User: What surface does this small binder cover on its target, thiazole synthase from Gracilaria tenuistipitata var. liui?

Target sequence: MSFNLISSYLHLTKPLIIDNKSFPSRLMLGTGKYRSLRNASISIRNSSASIVTVAIRRAYNNKLKGKSSLLDGLDWKKLWILPNTAGCETVEEAIRIAILGREMARRLGQVDNNFVKLEVIADSEYLFPDPYGTLKAAEYLVSNNFTVLPYINPDPVLAKQLEEIGCSAIMPLGSPIGSGQGLQNLLNLQIIINNAKVPIIIDAGIGTASEASQAMEMGASGVLLNTAVAKATNPEYMAEAMKLGVISGRIAYLSGRISKQDKAIASSPSEGIFIK

Starting binder sequence: MSFEELLREVVRIALETVRDNPGASLADIVDLGYDEVKPLIAGASKSEKTDDMFAMFDVIMKLYNRREASGGDDDDDDDDDDDAEAIFERRARR

Predicted complex (target, then binder):
């Protein structure tokens, strides 16, 4: 397929709009768990992702230890940083880290970037988000000009509450972080997608390209994934596969699926007409 | 220490952190304030800790943003005190 045909497919998928910012890709990538900085950089390029998440606590710790980081090797003229508050267990800590993340985006030259992926994590084993803490932190951050993308369990009531306080997108998890178990709780995810007036980004648990396509076919606005690419046998191929899976799922969603049937439809529809 | 007494001490710390660190980035001022306030409020309830930290963030961001808008002119010290007091009063009326 020629490069011009891929650009034509982007026309069909329409860009992702979050808080009046336009992104050509509906695939977001995390930066953790790669075997090398080179693998990470090539995988991100092959994915065509417009948005890349960075765990602020980890980035800050690496800077203190004098370590090279993926942050230094990425082209932030082409990529939009989405700072995340990963590792934060309290509202106050998440707000502190969000402020640090906004400053980091400014230092990368992204002076208009107030985006934050908000994580307030109450459970160290499964890393499930704290719904009350997430609401409290999101309310404060929205009132302070952050573009907030909260990470939540797929709870339709919570998703609506976060939208109503002014979050610019909602990020319900597909399955536990790093599990690779694909999309769980499909009913709740579908309800969240159907009810939302802001973008829904399915986050975590996608293990392969067909699951990314499934999320897009449900009508999600995008997907965020990390482990499935970073720990694949060949991350660079999986990044390409995820790109194509997202595009395919989005086009399929826009085309409209035929109704599901329990039984096959006969190929000779007139057979019954001549029987008496 | 009462809720109001603790809140006023937190607001004072936030104000002094901005004043004592001219030229520091917002992130550095927030870190300094956070590290000073966190142990101070350690015995407070979860709700009170949140209120105290929100007051600290409010003061720091308000004063920092005014400083950046004015180019760092120091003749605004009275306005900083007024903003800090307004933030204290708003949060103490809960």
């Amino acid at each position: 397929m020629s490069f011009n045909l891929i650009s034509s497919y982007l026309h069909l998928t329409k860009p992702l709009i979050i808080d009046n910012k336009s992104f050509p890709s509906r695939l977001m990538l995390g930066t953790g768990k790669y075997r090398s900085l080179r693998n990470a950089s090539i995988s991100i390029r092959n994915s065509s992702a417009s948005i890349v998440t960075v765990a602020i606590r980890r980035a800050y710790n690496n800077k203190l230890k004098g370590k090279s980081s993926l942050l230094d090797g990425l082209d932030w003229k082409k990529l939009w940083i989405l700072p995340n508050t990963a590792g934060c267990e309290t509202v106050e800590e998440a707000i502190r880290i969000a402020i640090l993340g906004r400053e980091m985006a400014r230092r990368l030259g992204q002076v208009d970037n107030n985006f934050v992926k908000l994580e307030v994590i109450a459970d160290s084993e499964y890393l499930f988000p704290d719904p009350y803490g997430t609401l409290k932190a999101a309310e404060y951050l929205v009132s302070n000009n952050f573009t907030v993308l909260p990470y939540i369990n797929p709870d339709p009531v919570l998703a609506k509450q976060l939208e109503e306080i002014g979050c610019s997108a909602i990020m319900p998890l597909g399955s536990p972080i790093g599990s690779g178990q694909g999309l769980q709780n499909l009913l709740n995810l579908q309800i969240i997608i159907n009810n939302a007036k802001v973008p829904i980004i399915i986050d975590a648990g996608i293990g392969t390209a067909s699951e990314a396509s499934q999320a897009m076919e449900m009508g999600a606005s995008g997907v965020l994934l990390n482990t499935a690419v970073a720990k694949a046998t060949n991350p660079e191929y999986m990044a390409e596969a995820m790109k194509l899976g997202v595009i395919s799922g989005r086009i399929a969603y826009l085309s409209g699926r035929i109704s599901k049937q329990d039984k096959a439809i006969a190929s000779s529809p007139s057979e019954g007409i001549f029987i008496k | 220490m009462s809720f109001e007494e603790l809140l006023r001490e937190v607001v004072r710390i936030a104000l002094e952190t901005v004043r004592d660190n001219p030229g520091a980035s917002l992130a550095d001022i927030v870190d300094l304030g956070y590290d000073e306030v966190k142990p101070l409020i350690a015995g407070a309830s979860k709700s009170e800790k949140t209120d105290d930290m929100f007051a600290m963030f409010d003061v720091i961001m308000k004063l920092y943003n005014r400083r950046e808008a004015s180019g760092g002119d120091d003749d605004d010290d009275d306005d900083d005190d007024d903003d800090a007091e307004a933030i204290f009063e708003r949060r103490a009326r809960r």

Model: It covers a mostly helical patch, where the target's Val91, Ile95, Ile99, Leu100 and Tyr140 offer nonpolar surface among charged residues such as Glu92, Arg96 and Lys136. The binder meets it with its second and third helices. The structures and binding effects described here may be plausible, but all are computed, not measured.

User: What happens on changing the binder's lysine 49 to histidine?

Model: This variant is predicted to bind much more weakly. Lys49, in the third helix, only grazes the target's Glu92, while His49 grazes Arg96 in a different binding pose. Losing a positive charge near the glutamate may matter, though such faint contacts hardly explain so large a drop.

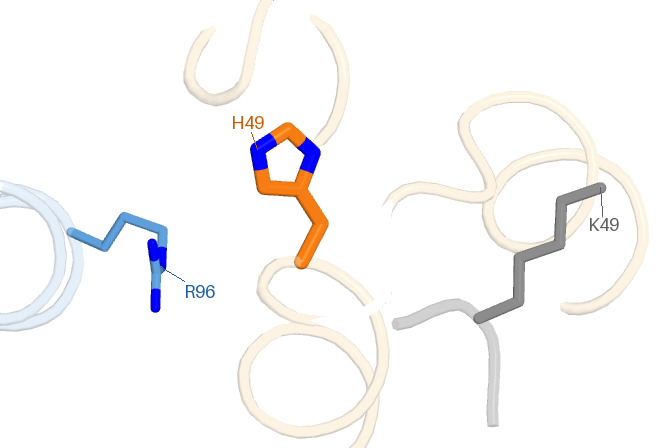
Lysine 49 to histidine near the target's Arg96, with the old binder laid onto the new pose, the old side chain gray, the new one orange and target residues blue. Here and below, any dashes link polar atoms that lie close in one sampled model; the text goes by what most predictions agree on, which may be fewer bonds.

User: And lysine 49 to tyrosine?

Model: It is expected to be a weaker binder than the starting design. The ring rests against the target's Arg96, replacing the light touch on Glu92, and the pose again changes. Both replacements remove the positive charge, so lysine may help set the binder's orientation.

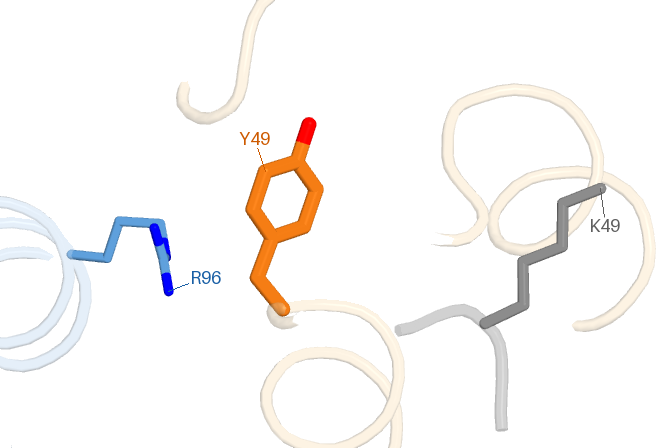
Lysine 49 to tyrosine beside the target's Arg96, with the old binder laid onto the new pose.

User: What about the binder's phenylalanine 54 to tryptophan?

Model: Much weaker binding is predicted. Phe54, in the third helix, nestles among the target's Val91, Ile95, Lys136 and Tyr140. With tryptophan, the binder cannot be placed reliably, which suggests that the larger double ring does not fit this space.

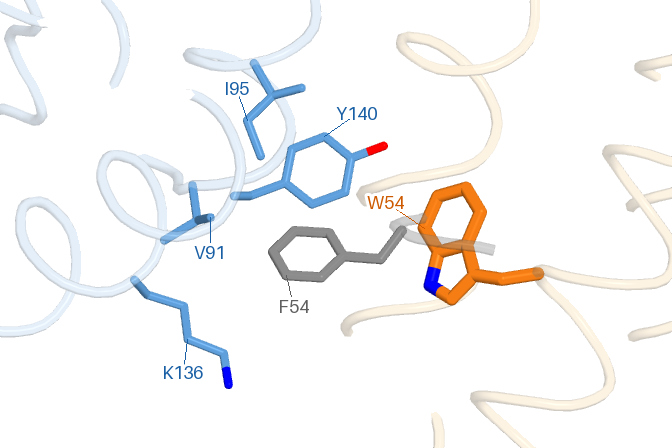
Phenylalanine 54 to tryptophan, laid onto the earlier pose among the target's Val91, Ile95, Lys136 and Tyr140.

User: Suppose valine 30 to alanine accompanies phenylalanine 54 to tryptophan?

Model: The pair is also predicted to bind far more weakly than the starting design. The binder's Val30, in the second helix, originally lies against the target's Ile99. The pose now changes, and neither Ala30 nor Trp54 keeps a steady contact. Tryptophan alone already causes a large drop, so the alanine's own effect is unclear.

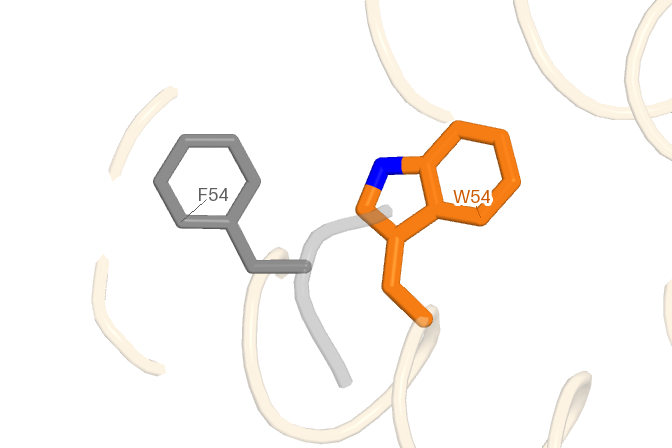
Phenylalanine 54 to tryptophan in the double variant, with the old binder laid onto the new pose and no target residue near enough to draw.

User: How does tyrosine 34 to alanine fare together with aspartate 58 to arginine?

Model: That variant is expected to be a weaker binder. The binder's Tyr34 spreads over the target's Glu92, Glu93 and Arg96, and its Asp58 hydrogen bonds to the target's Tyr140. Neither replacement holds a contact, and the binder sits differently. Alanine removes a broad ring and arginine replaces a hydrogen bond acceptor with a long, positive side chain, so either could be responsible.

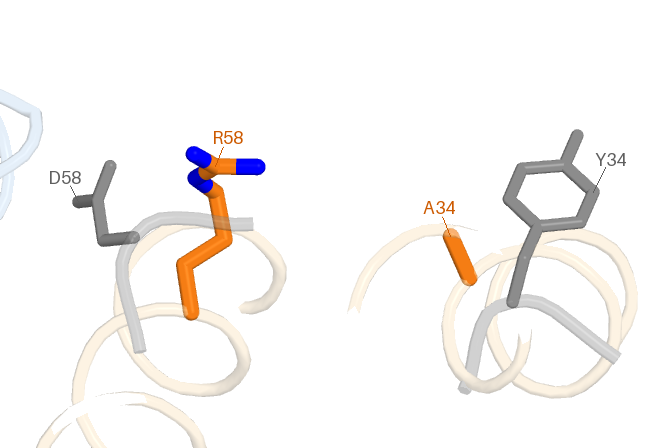
Tyrosine 34 to alanine and aspartate 58 to arginine, with the old binder laid onto the new pose and no target residue near enough to draw.

User: What about serine 47 to aspartate with threonine 50 to isoleucine?

Model: This variant is predicted to bind more tightly. Both positions lie in the binder's third helix. Ser47 has no steady partner, whereas Asp47 hydrogen bonds to the target's Tyr132. Thr50 hydrogen bonds to the target's Glu92, and Ile50 trades that for nonpolar contact with Val91. Elsewhere, the binder's Met61 gains contact with the target's Ile99, while its Phe54 loses contact with Ile95.

A carboxylate suits a tyrosine hydroxyl, and isoleucine suits valine, but their contributions cannot be separated. Both mutations enter the working design.

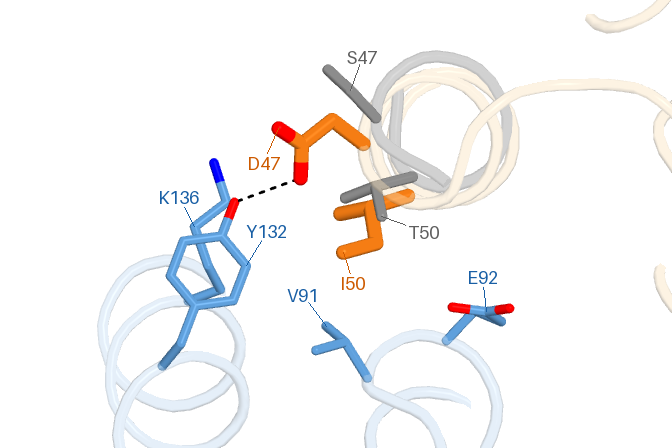
Serine 47 to aspartate and threonine 50 to isoleucine, with the target's Val91, Glu92, Tyr132 and Lys136.

User: On that working design, what does alanine 27 to isoleucine do?

Model: It is expected to give a much weaker binder. Ala27, in the binder's second helix, sits against the target's Leu100, and with isoleucine no dependable pose emerges. The helices probably approach too closely here for a branched side chain, even a nonpolar one.

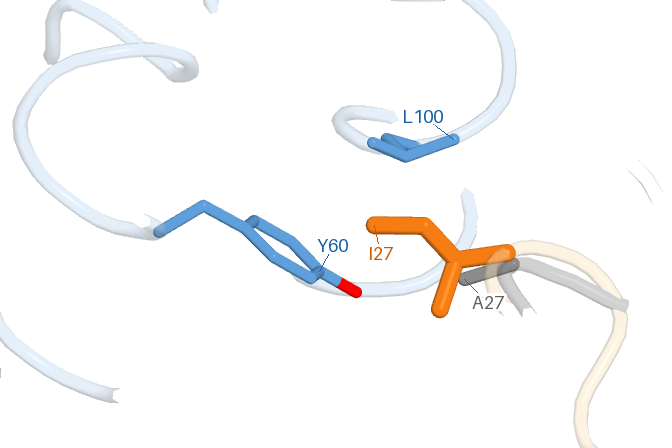
Alanine 27 to isoleucine, laid onto the earlier pose near the target's Tyr60 and Leu100.

User: And the binder's arginine 91 to tyrosine?

Model: Tighter binding is predicted, and the working design takes on this mutation. The position is in the fourth helix, where both old and new side chains merely brush the target's Tyr140. Removing a positive charge near the target's Lys136 might help, but the contacts do not explain the gain.

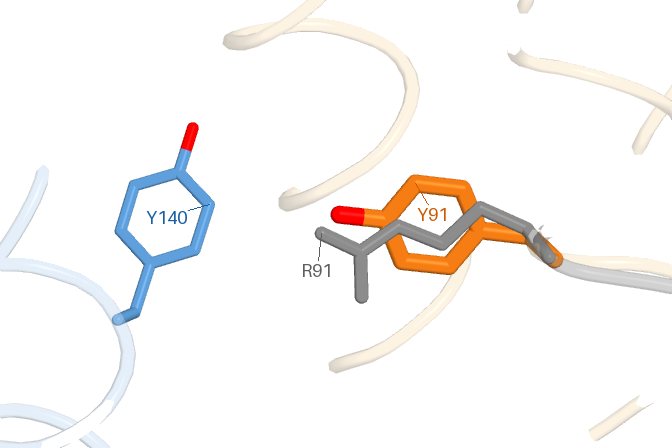
Arginine 91 to tyrosine beside the target's Tyr140.

User: How about aspartate 51 to tyrosine?

Model: The variant is predicted to bind more weakly, so aspartate stays. The binder's Asp51, in the third helix, has no lasting target contact, while Tyr51 hydrogen bonds to the target's Lys136. An added bond need not be a net gain: it may fail to repay the loss of a negative charge near that lysine.

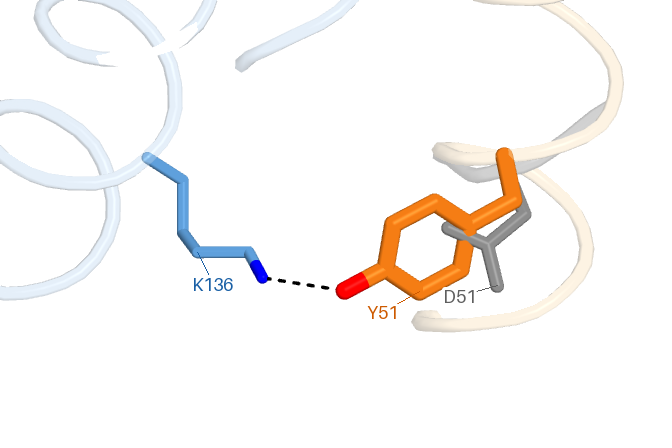
Aspartate 51 to tyrosine with the target's Lys136.

User: What follows from tyrosine 34 to aspartate plus phenylalanine 57 to leucine?

Model: A far weaker binder is expected. In the working design, Tyr34 covers the target's Glu92, Glu93 and Arg96, while Phe57 lies against the target's Ile95, Arg96, Ile99 and Tyr140. The variant has no trustworthy pose. Aspartate brings negative charge toward glutamates, and leucine offers less surface at the center of the patch. Either or both could account for the loss.

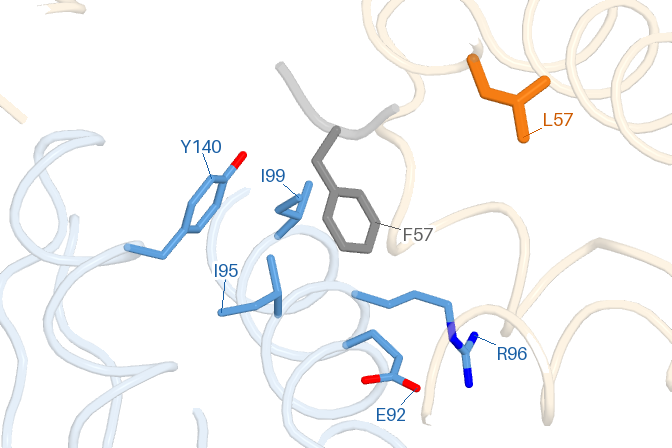
Phenylalanine 57 to leucine, laid onto the earlier pose with the target's Glu92, Ile95, Arg96, Ile99 and Tyr140.

User: What does aspartate 31 to glutamate do?

Model: This variant is expected to be a stronger binder, and it becomes the working design. The binder's Asp31, in the second helix, forms a salt bridge with the target's Arg96 and touches Leu100. Glu31 keeps both interactions and also reaches the target's Tyr60, although the binder's Tyr34 loses contact with Glu93. The extra methylene seems to extend the contact surface while preserving the charge pairing.

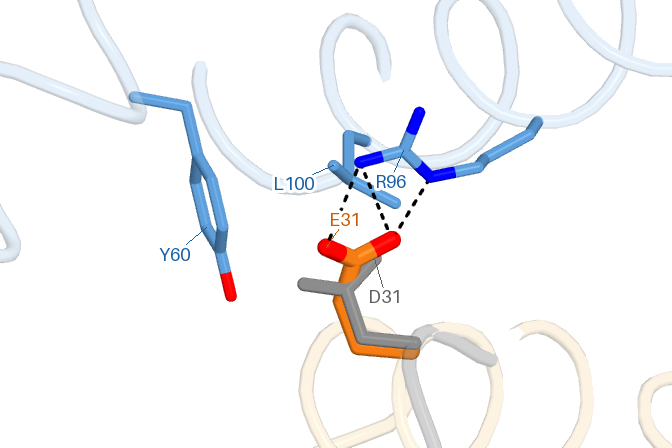
Aspartate 31 to glutamate with the target's Tyr60, Arg96 and Leu100.

User: And aspartate 35 to alanine with methionine 53 to phenylalanine?

Model: Together they are predicted to bind much more weakly than the working design. The binder's Asp35, in the second helix, has no steady target partner, while Met53, in the third, leans on the target's Glu92. With both changed, the binder's placement is uncertain. A rigid ring may fit poorly where flexible methionine lies, but this pair alone cannot show that.

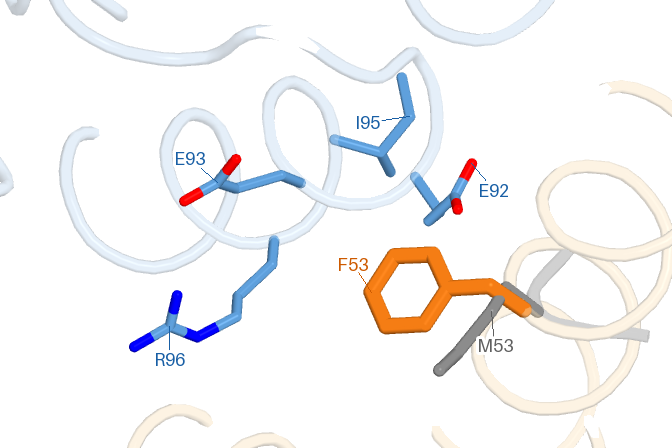
Methionine 53 to phenylalanine, laid onto the earlier pose near the target's Glu92, Glu93, Ile95 and Arg96.

User: What about aspartate 35 to alanine by itself?

Model: It is expected to be a weaker binder, so the working design stands. Neither side chain steadily touches the target, yet other contacts shift. The binder's Lys46 gains a salt bridge with the target's Asp130 and its Phe57 gains contact with Glu92, while its Ser25 loses a hydrogen bond to Arg107. Asp35 may therefore act indirectly. The milder drop suggests that phenylalanine 53 adds a penalty of its own in the pair.

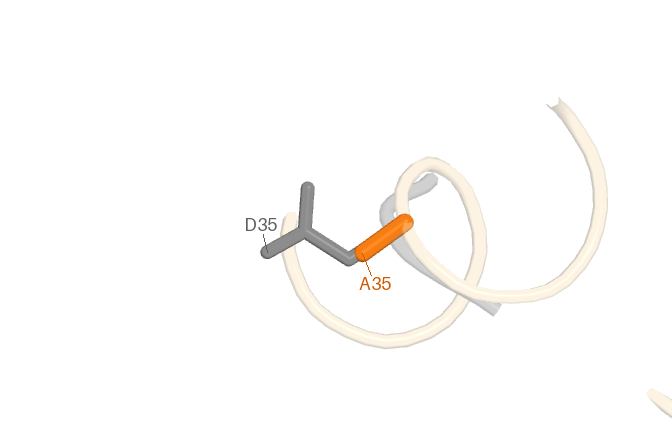
Aspartate 35 to alanine, with no target residue near enough to draw.

User: What happens with valine 30 to phenylalanine?

Model: The prediction is much weaker binding. In the working design, Val30 only skims the target's Arg96 and Ile99, and with phenylalanine no reliable pose is found. Light contact evidently need not mean spare room: the ring may crowd the interface or the binder's own helices.

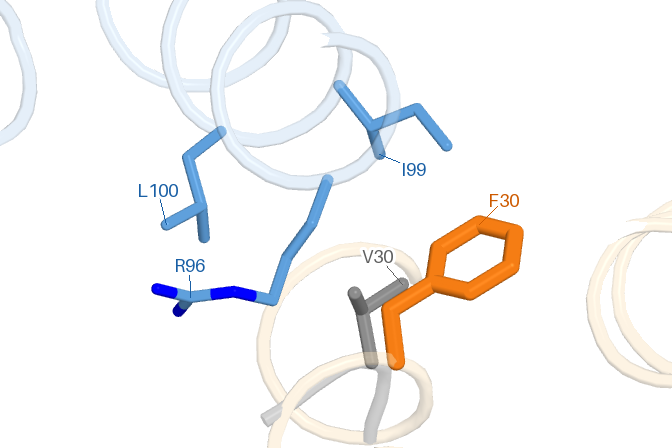
Valine 30 to phenylalanine near the target's Arg96, Ile99 and Leu100.

User: Which design comes out best overall?

Model: The one combining aspartate 31 to glutamate, serine 47 to aspartate, threonine 50 to isoleucine and arginine 91 to tyrosine. It is predicted to bind far more tightly than the starting design, with a confidently modelled interface.

Final binder sequence: MSFEELLREVVRIALETVRDNPGASLADIVELGYDEVKPLIAGASKDEKIDDMFAMFDVIMKLYNRREASGGDDDDDDDDDDDAEAIFERYARR

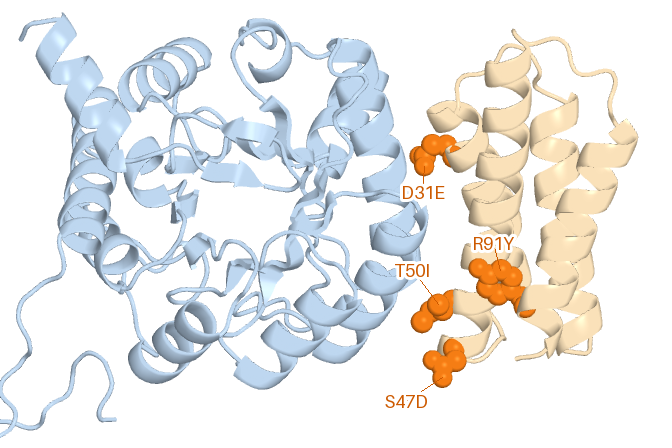
The whole final complex, with the target pale blue, the binder pale orange and side chains that differ from the start as orange spheres.

User: So what does this target want from a binder?

Model: The predictions favor a closely fitted nonpolar center. The binder's Leu26, Ile50, Phe54, Phe57 and Met61 cover the target's Val91, Ile95, Ile99 and Tyr140, while its Tyr34 and Met53 rest against Arg96 and Glu92, respectively.

Around that center, they favor polar partners: the binder's Glu31 for the target's Arg96, Asp47 for Tyr132, Asp58 for Tyr140 and Ser25 for Arg107. They also prefer Lys49, Asp35, Asp51 and Tyr91 in the binder, despite little direct contact. The binder's Arg94 remains near the target's Lys136, a possible repulsion that no variant tests.

The predictions disfavor extra bulk at binder positions 27, 30 and 54, and probably 53. Replacing Tyr34, Phe57 or Asp58 also looks risky, although that evidence comes only from paired mutations.